# Nanobody edits at an acidic site on a lipocalin-like protein

An aspartate on a strand of the target offered a binder both a charged side chain and backbone available for hydrogen bonding. It belonged to a largely acidic site, interspersed with hydrophobic residues, on a lipocalin-like domain-containing protein from Ignavibacteria. The binder was a 120-residue nanobody. All structures and effects described here were computed, and none was measured in a binding experiment.

Target sequence: MNCFNSYFFLFLIFIAGNITAQSESSFNANFDLSRVEGVWIIDLRPTPDSEPYLKEFVIENIEGNSFSGIFYDTDFENGSFNLSWDKLYFAFTTKDASNTYFHSGYVEEEIMYGISFSPERSFTAPWRGKKND

Starting nanobody: QVQLQESGGGLVQAGGSLRLSCAASGSIGDVRLLGWYRQAPGKQRELLASILSTGNISYADSVKDRFTISRDNAKNTVYLQINSLKPEDTAVYYCNSRQRTGRSTITAYWGQGTQVTVSS

Structure prediction before any mutation:
């Protein structure tokens, strides 16, 4: 597992256009995005001891590293994958009538791990998902 | 407004088959997902099969290889062929349509459900 700061590292150290990448050349972005596209069943239970609260997270229209879909009955078009790490990382936002939600996470061994955040609500919630085949 | 009506449920012996139908009527708009769910007494509703607007079809592991979802767009109808039925498949079966109804809003429409009872 690699703990480098790829975007931020590039912005923090530049002098006269010289970039020193702290590359761990062992990174491999061999993710099959066709296996990620489709319907994921995610558990959005409000607390760890709550009953499961299963919803659909749809990933569709993958184009390069971008995607759109449906999350908790909300349409979104701003999904982004990052394939440069040891896991398939993703991020996107959704909006309801009152709030914006920020979602991020990764896929590892056919399990999705996500965190949702709303600054307006002071709300942070982890969730997990499994893909329907 | 969209109305969904399931049909085709009933009592069947283990190993049998049924074909469930879900007819959609009303103001059918931008359909993003068509799905079949079931809910057994005391259990949560579970998604069994879905068709995305892209044509992608998927199944829950519990019914994979026994159930087949299909659609007839001319009739605004979605089907679930349920084969090799087991007593644990006993449930109320619901169809669901998720449609875009606002700029970012997805509305879920549900049918009233059809009972499937599998005798051992």
């Amino acid at each position: 597992m690699n703990c480098f700061n790829s975007y931020f590292f590039l912005f923090l150290i530049f002098i006269a256009g010289n970039i020193t990448a702290q590359s761990e050349s062992s990174f491999n972005a061999n993710f099959d995005l066709s296996r990620v596209e489709g319907v994921w069943i995610i558990d959005l239970r409000p607390t760890p001891d709550s009953e499961p609260y299963l919803k659909e997270f749809v990933i569709e229209n993958i184009e390069g590293n971008s995607f759109s879909g449906i999350f908790y009955d909300t349409d979104f078009e701003n999904g982004s994958f990052n394939l440069s790490w040891d896991k398939l990382y993703f991020a996107f936002t959704t909006k309801d009538a009152s709030n914006t939600y920020f979602h991020s996470g990764y896929v590892e061994e056919e399990i999705m791990y996500g965190i949702s955040f709303s600054p307006e609500r002071s709300f942070t919630a982890p969730w997990r998902g499994k893909k329907n085949d | 407004q969209v109305q969904l009506q399931e049909s085709g449920g009933g009592l069947v012996q283990a190993g049998g088959s049924l074909r469930l139908s879900c007819a959609a009527s009303g103001s059918i708009g931008d359909v993003r997902l068509l799905g079949w769910y079931r809910q057994a007494p005391g259990k949560q509703r579970e998604l069994l099969a879905s068709i995305l607007s892209t044509g992608n079809i998927s199944y829950a592991d519990s019914v994979k290889d026994r159930f087949t979802i299909s659609r007839d767009n001319a009739k605004n109808t979605v089907y679930l062929q349920i084969n090799s039925l087991k007593p644990e498949d006993t449930a109320v079966y619901y169809c669901n349509s998720r449609q875009r109804t606002g700029r970012s809003t997805i509305t879920a429409y549900w049918g009233q459900g059809t009972q499937v009872t599998v005798s051992s």

Residues are numbered sequentially along each chain, without an antibody numbering scheme. In the starting model, binder Arg32, Arg98 and Arg100 formed salt bridges across a patch comprising target Glu56, Glu60, Asp73 and Asp75. Binder Leu52 and Ile106 supplied hydrophobic contacts, while the binding loops CDR2 and CDR3 made backbone hydrogen bonds to the target. Each mutant was made from the best design so far, the incumbent, and compared with it.

## T54K, S104H and I106E

Combining T54K in CDR2 with S104H and I106E in CDR3 was predicted to diminish binding sharply. Binder Thr54 had only grazed target Glu60 and Asn61, whereas Ser104 had paired its backbone with target Asp75. Binder Ile106 had rested against target Ile70, Asp73 and Asp75, with a backbone hydrogen bond to Asp73. The mutant could not be placed reliably. A glutamate between those aspartates was a plausible liability, although no edit was isolated.

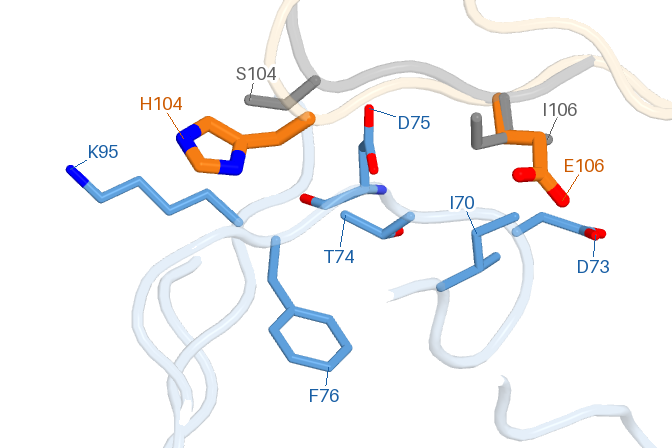
I106E and S104H overlaid on the earlier pose near target Ile70, Asp73 and Asp75, with old side chains gray, new ones orange and target residues blue. These views use one predicted model apiece and draw its polar contacts as dashes; only those that persist from model to model count as bonds in the text.

## L52R

The L52R mutant was expected to be a much weaker binder. Leu52, in CDR2, had covered target Gly38, Val39 and Val58, and no dependable binding arrangement emerged with arginine. This nonpolar patch probably offered little compensation for burying a charge.

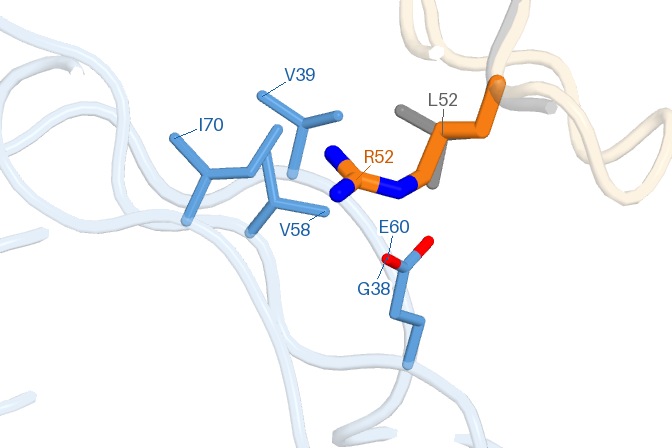
L52R overlaid on the earlier pose beside target Gly38, Val39 and Val58.

## Y59N

Y59N, in CDR2, ranked far worse and left the binder's position uncertain. Tyr59 had hydrogen-bonded to target Asp133 through the backbone, which asparagine could also do, so the contacts did not explain the result. The aromatic ring may have supported the nanobody's local structure.

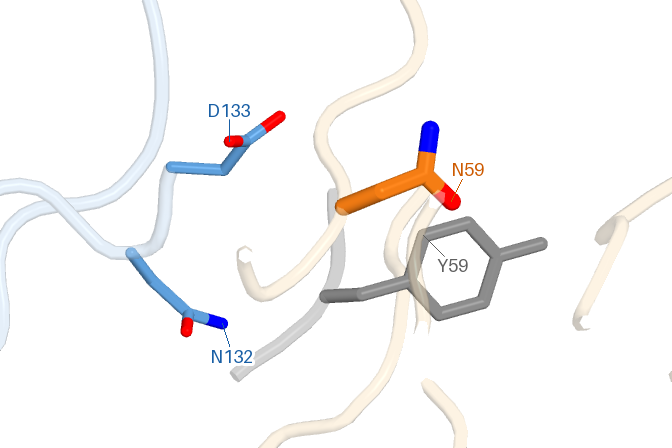
Y59N with target Asn132 and Asp133.

## R32I and L52P

Together, R32I and L52P were predicted to destabilize the complex severely, and no reliable model of it was obtained. Arg32, in CDR1, had formed salt bridges with target Glu60 and Asp75 while lying against Ile70. Isoleucine could not supply that charge, and proline could have distorted CDR2 where Leu52 met the target valines. Either edit might have been responsible.

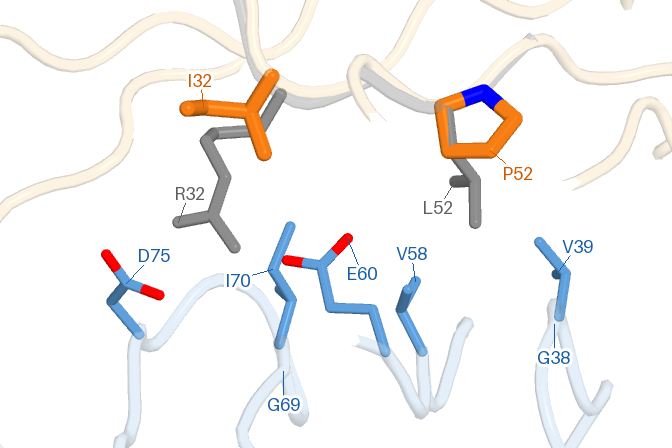
L52P and R32I overlaid on the earlier pose near target Val39, Val58, Glu60, Ile70 and Asp75.

## L52K

L52K was expected to hurt considerably. Like arginine, lysine replaced the leucine over target Gly38, Val39 and Val58 and gave no trustworthy placement. The two results suggested that this spot needed a nonpolar side chain, despite the acidic residues around it.

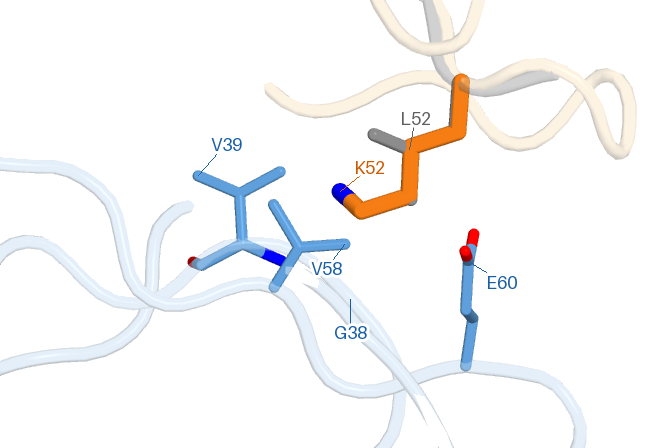
L52K overlaid on the earlier pose near target Gly38, Val39, Val58 and Glu60.

## S50M, N56H and R98H

The mutant carrying S50M, N56H and R98H ranked far worse, with an unresolved binding mode. In CDR2, Ser50 and Asn56 had only brushed target Val39 and Gly38, respectively. In CDR3, Arg98 had bridged target Glu56 and Asp73, a role that a shorter, mostly neutral histidine would fill poorly. Crowding by the larger CDR2 side chains was also possible. The starting design remained the incumbent.

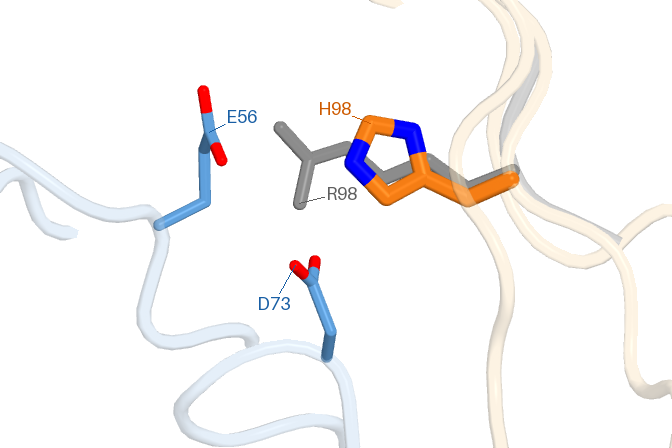
R98H with target Glu56 and Asp73.

## R103E

R103E, in CDR3, was predicted to boost binding and was carried forward. Neither arginine nor glutamate made a persistent target contact. Elsewhere, binder Asp61 no longer sat close to the like-charged target Asp133. That relief may have contributed, but direct contacts did not explain the gain.

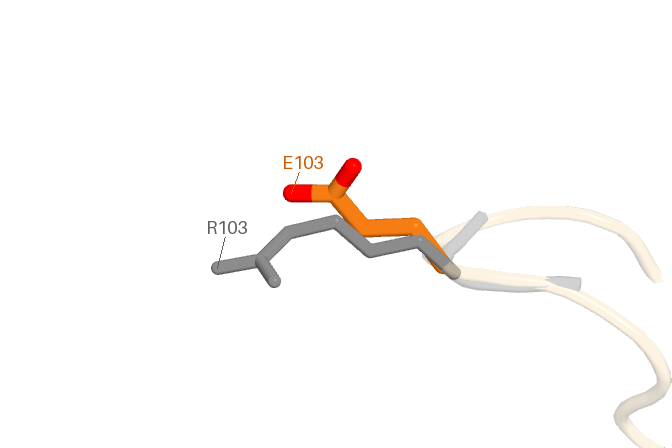
R103E, with no target residue close enough to be drawn.

## L33I, S53G and I57L

L33I in CDR1, with S53G and I57L in CDR2, was expected to give a weaker binder. Residue 33 exchanged marginal contacts with target Val39 and Val58 for packing against Ile70. Residue 53 still skimmed target Glu60, and residue 57 lost its slight contact with Asp133. Binder Ser58 also stopped resting on target Asn132 and Asp133. Glycine may have loosened CDR2, but the cause was not isolated, and the edits were dropped.

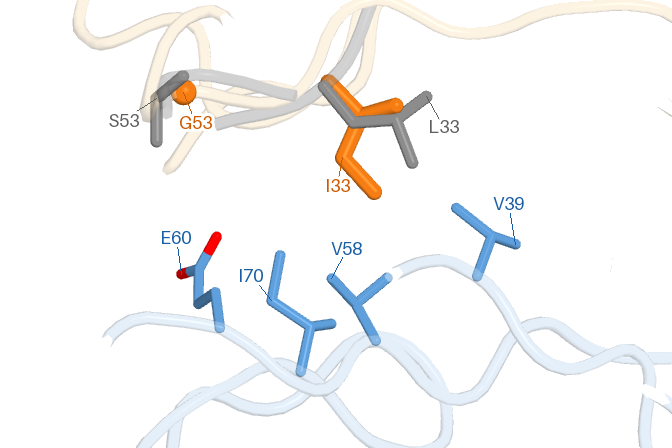
L33I and S53G near target Val39, Val58, Glu60 and Ile70.

## N56K

N56K left predicted binding essentially unchanged and was not kept. Binder Asn56 had lightly touched target Glu37 and Gly38. Lysine lay more fully against both but approached the positive target Lys131, while binder Ser58 lost contact with target Asp133. These gains and costs may have cancelled.

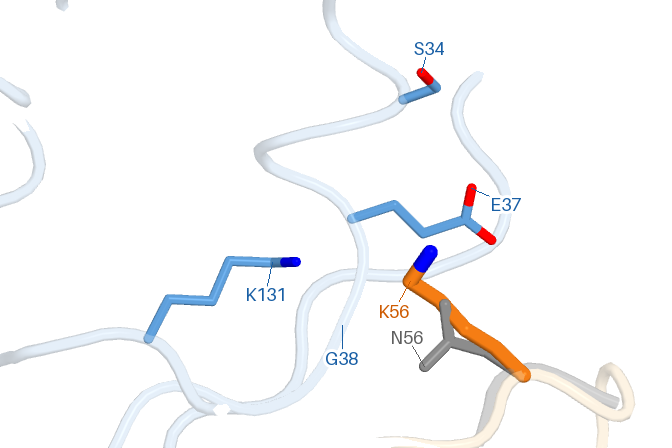
N56K near target Ser34, Glu37, Gly38 and Lys131.

## T54S, I57L and R100K

The combination of T54S, I57L and R100K was predicted to stabilize the complex, and it became the incumbent. In CDR3, Lys100 preserved the arginine's salt bridge to target Asp75 and added packing against it. Binder Ser54 gave up the faint contacts with target Glu60 and Asn61, and Leu57 remained at the edge of Asp133.

There were apparent costs as well. Binder Arg98 lost its salt bridge to target Asp73, binder Ser58 lost packing against Asn132 and Asp133, and binder Asp61 again approached Asp133. A closer fit of lysine was a possible source of the gain, but no edit could be credited individually.

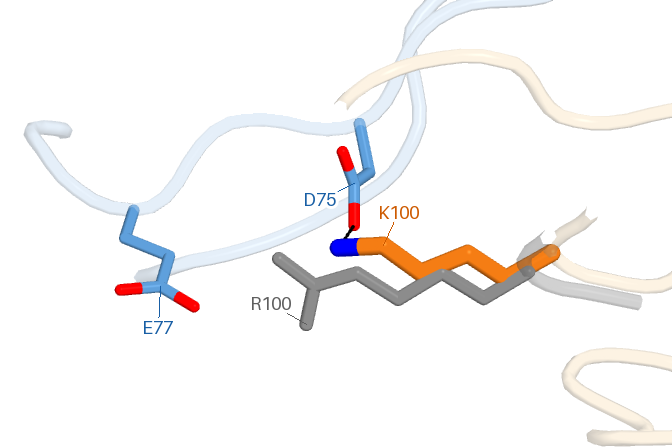
R100K with target Asp75 and Glu77.

## N56K and A108D

N56K paired with A108D ranked better, and both were retained. Where asparagine had grazed target Glu37, binder Lys56 now hydrogen-bonded to the backbone of target Ser34 and Glu37, though it was close to Lys131. Binder residue 108, in CDR3, had no lasting target contact before or after, and Leu52 lost its packing against target Val39. Because N56K alone had been neutral in an earlier incumbent, the gain could have come from A108D, the changed background or their combination.

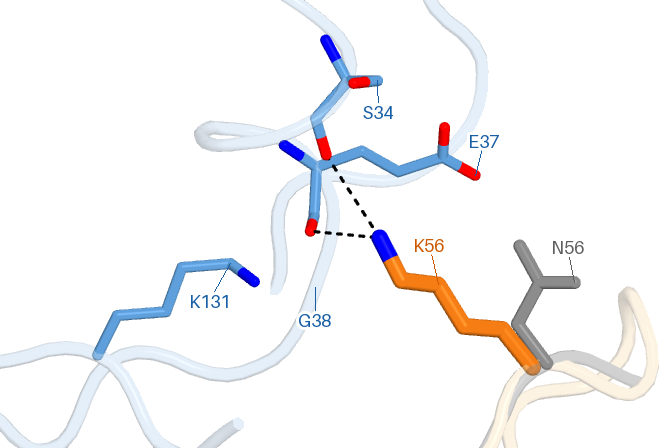
N56K with target Ser34, Glu37, Gly38 and Lys131.

## R98L and T105I

The CDR3 edits R98L and T105I were predicted to diminish binding greatly. In the incumbent, Arg98 had a salt bridge to target Glu56 and a hydrogen bond to the backbone of Tyr72, and leucine kept neither. Binder residue 105 stayed peripheral, brushing target Asp75 as well as Asp73. Binder Leu47 lost contact with target Glu56, Leu52 regained Val39, and Ser58 left Val39 and traded its hydrogen bond to Asn132 for packing. Loss of the arginine's polar interactions was the likelier cause.

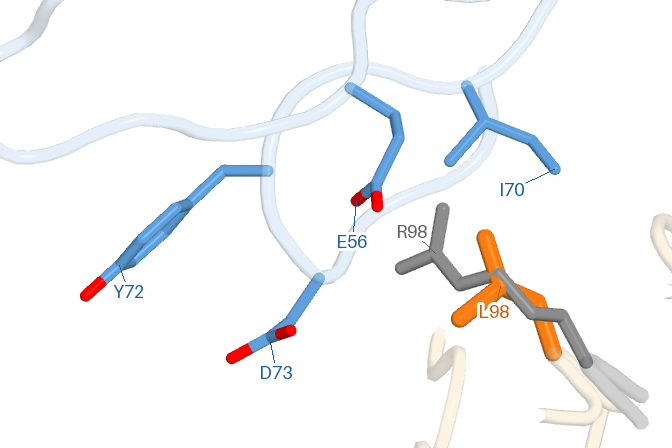
R98L near target Glu56, Ile70, Tyr72 and Asp73.

## S104A

With S104A, the mutant ranked about level with the incumbent, which was retained. Alanine kept the backbone hydrogen bond to target Asp75, suggesting that the serine hydroxyl contributed little.

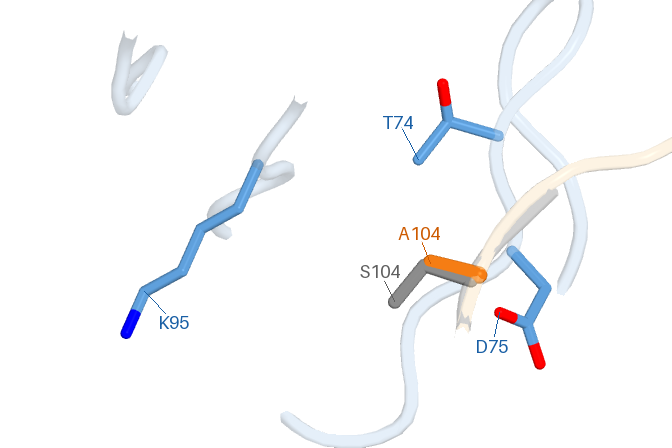
S104A beside target Thr74, Asp75 and Lys95.

## S58Y and R98F

Introducing S58Y and R98F was expected to hurt badly, and the complex could not be modelled with confidence. Binder Ser58 had fitted against target Val39 and hydrogen-bonded to the backbone of Asn132, where tyrosine may have been too large. Phenylalanine could not reproduce the bonds from binder Arg98 to target Glu56 and Tyr72.

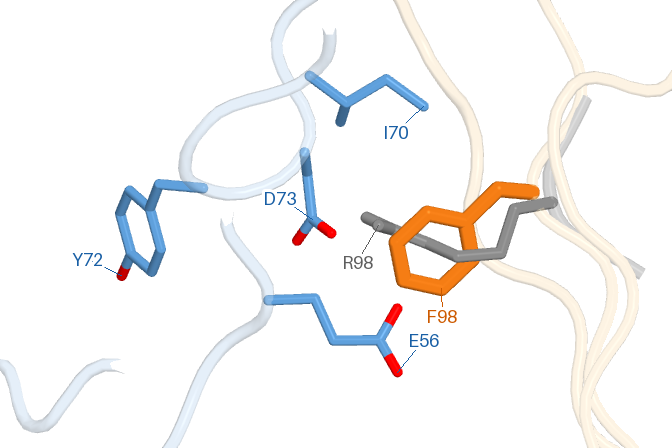
R98F near target Glu56, Ile70, Tyr72 and Asp73.

## R32K and K56W

R32K with K56W was expected to yield a far weaker binder, and its placement was unreliable. Lysine kept the charge at binder position 32 but may not have spanned target Glu60 and Asp75 as arginine's broader head had. Tryptophan added bulk and removed the amine with which binder Lys56 could bond to the backbone of target Ser34 and Glu37. The two effects could not be separated.

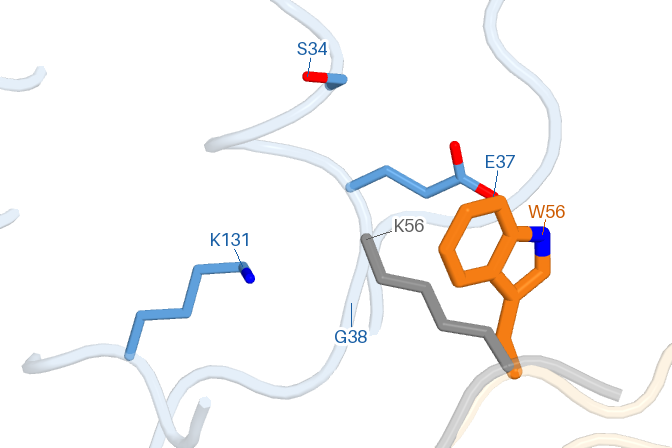
K56W overlaid on the earlier pose near target Ser34, Glu37, Gly38 and Lys131.

## L57F, R98E and K100E

L57F, R98E and K100E together were predicted to destabilize the complex strongly, leaving no well-defined binding mode. Binder Leu57 had made only a glancing contact with target Asp133. The glutamates, however, reversed the charges that had paired with target Glu56 and Asp75, making repulsion the most plausible explanation.

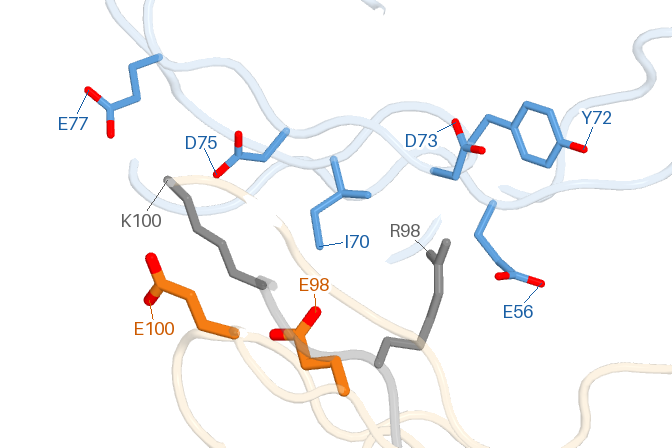
R98E and K100E overlaid on the earlier pose near target Glu56, Asp73, Asp75 and Glu77.

## S104T

S104T made no appreciable difference to predicted binding and was not adopted. Threonine preserved the backbone hydrogen bond to target Asp75 and added a bond to the backbone of target Lys95. As with alanine, the outcome suggested that this position acted mainly through its main chain.

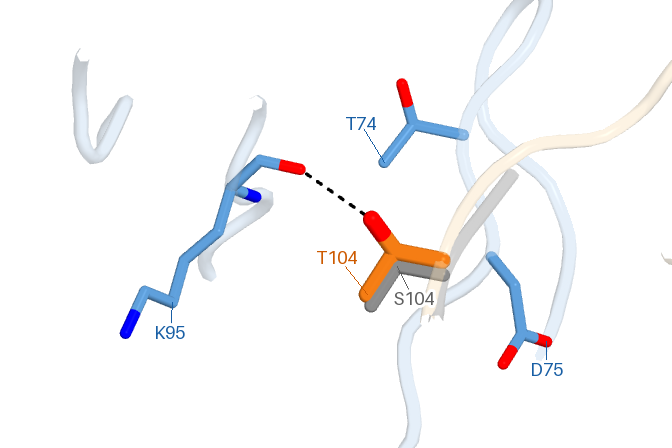
S104T beside target Thr74, Asp75 and Lys95.

## The final design

The best design carried T54S, N56K, I57L, R100K, R103E and A108D. It ranked far better than the starting nanobody, and its interface was predicted with confidence.

Final nanobody: QVQLQESGGGLVQAGGSLRLSCAASGSIGDVRLLGWYRQAPGKQRELLASILSSGKLSYADSVKDRFTISRDNAKNTVYLQINSLKPEDTAVYYCNSRQKTGESTITDYWGQGTQVTVSS

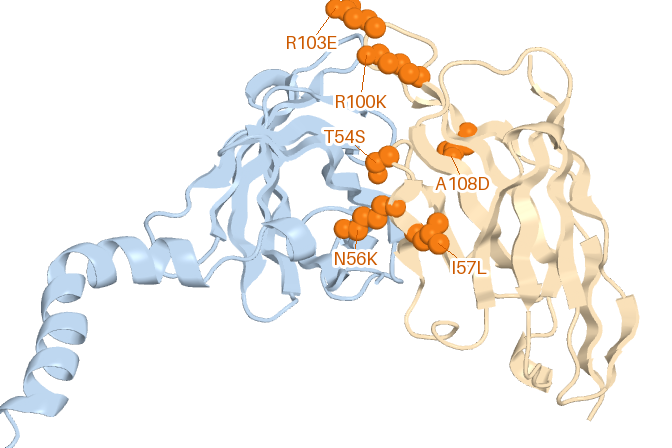
The whole final complex, with the target pale blue, the binder pale orange and the side chains that differ from the start as orange spheres.

## What the target wants from a binder

The predictions favored positive side chains facing the acidic patch: binder Arg32 at target Glu60 and Asp75, Arg98 at Glu56, and lysine or arginine at position 100 against Asp75. Every mutant that replaced Arg32 or Arg98 ranked far worse, although each carried other edits too.

They also favored hydrophobic side chains, with binder Leu52 over target Val58 and, less directly supported, Ile106 over Ile70. Binder Tyr59, Ser104 and Ile106 paired their backbones with target Asp133, Asp75 and Asp73, respectively. Position 104 accepted serine, alanine or threonine, whereas position 59 favored tyrosine over asparagine. Binder Ser58 and Lys56 bonded to target backbone, although the benefit of the lysine was uncertain. In the framework, Tyr37 and Leu47 engaged target Glu56, Gln44 reached Pro52 and Lys64 paired with Asp133, but none of these was varied.

The predictions argued against a positive charge at binder position 52 and, from combined edits only, against acids at 98, 100 or 106 and bulky aromatics at 56 or 58. Acidic residues were accommodated at 103 and 108, which made no persistent contact with the target.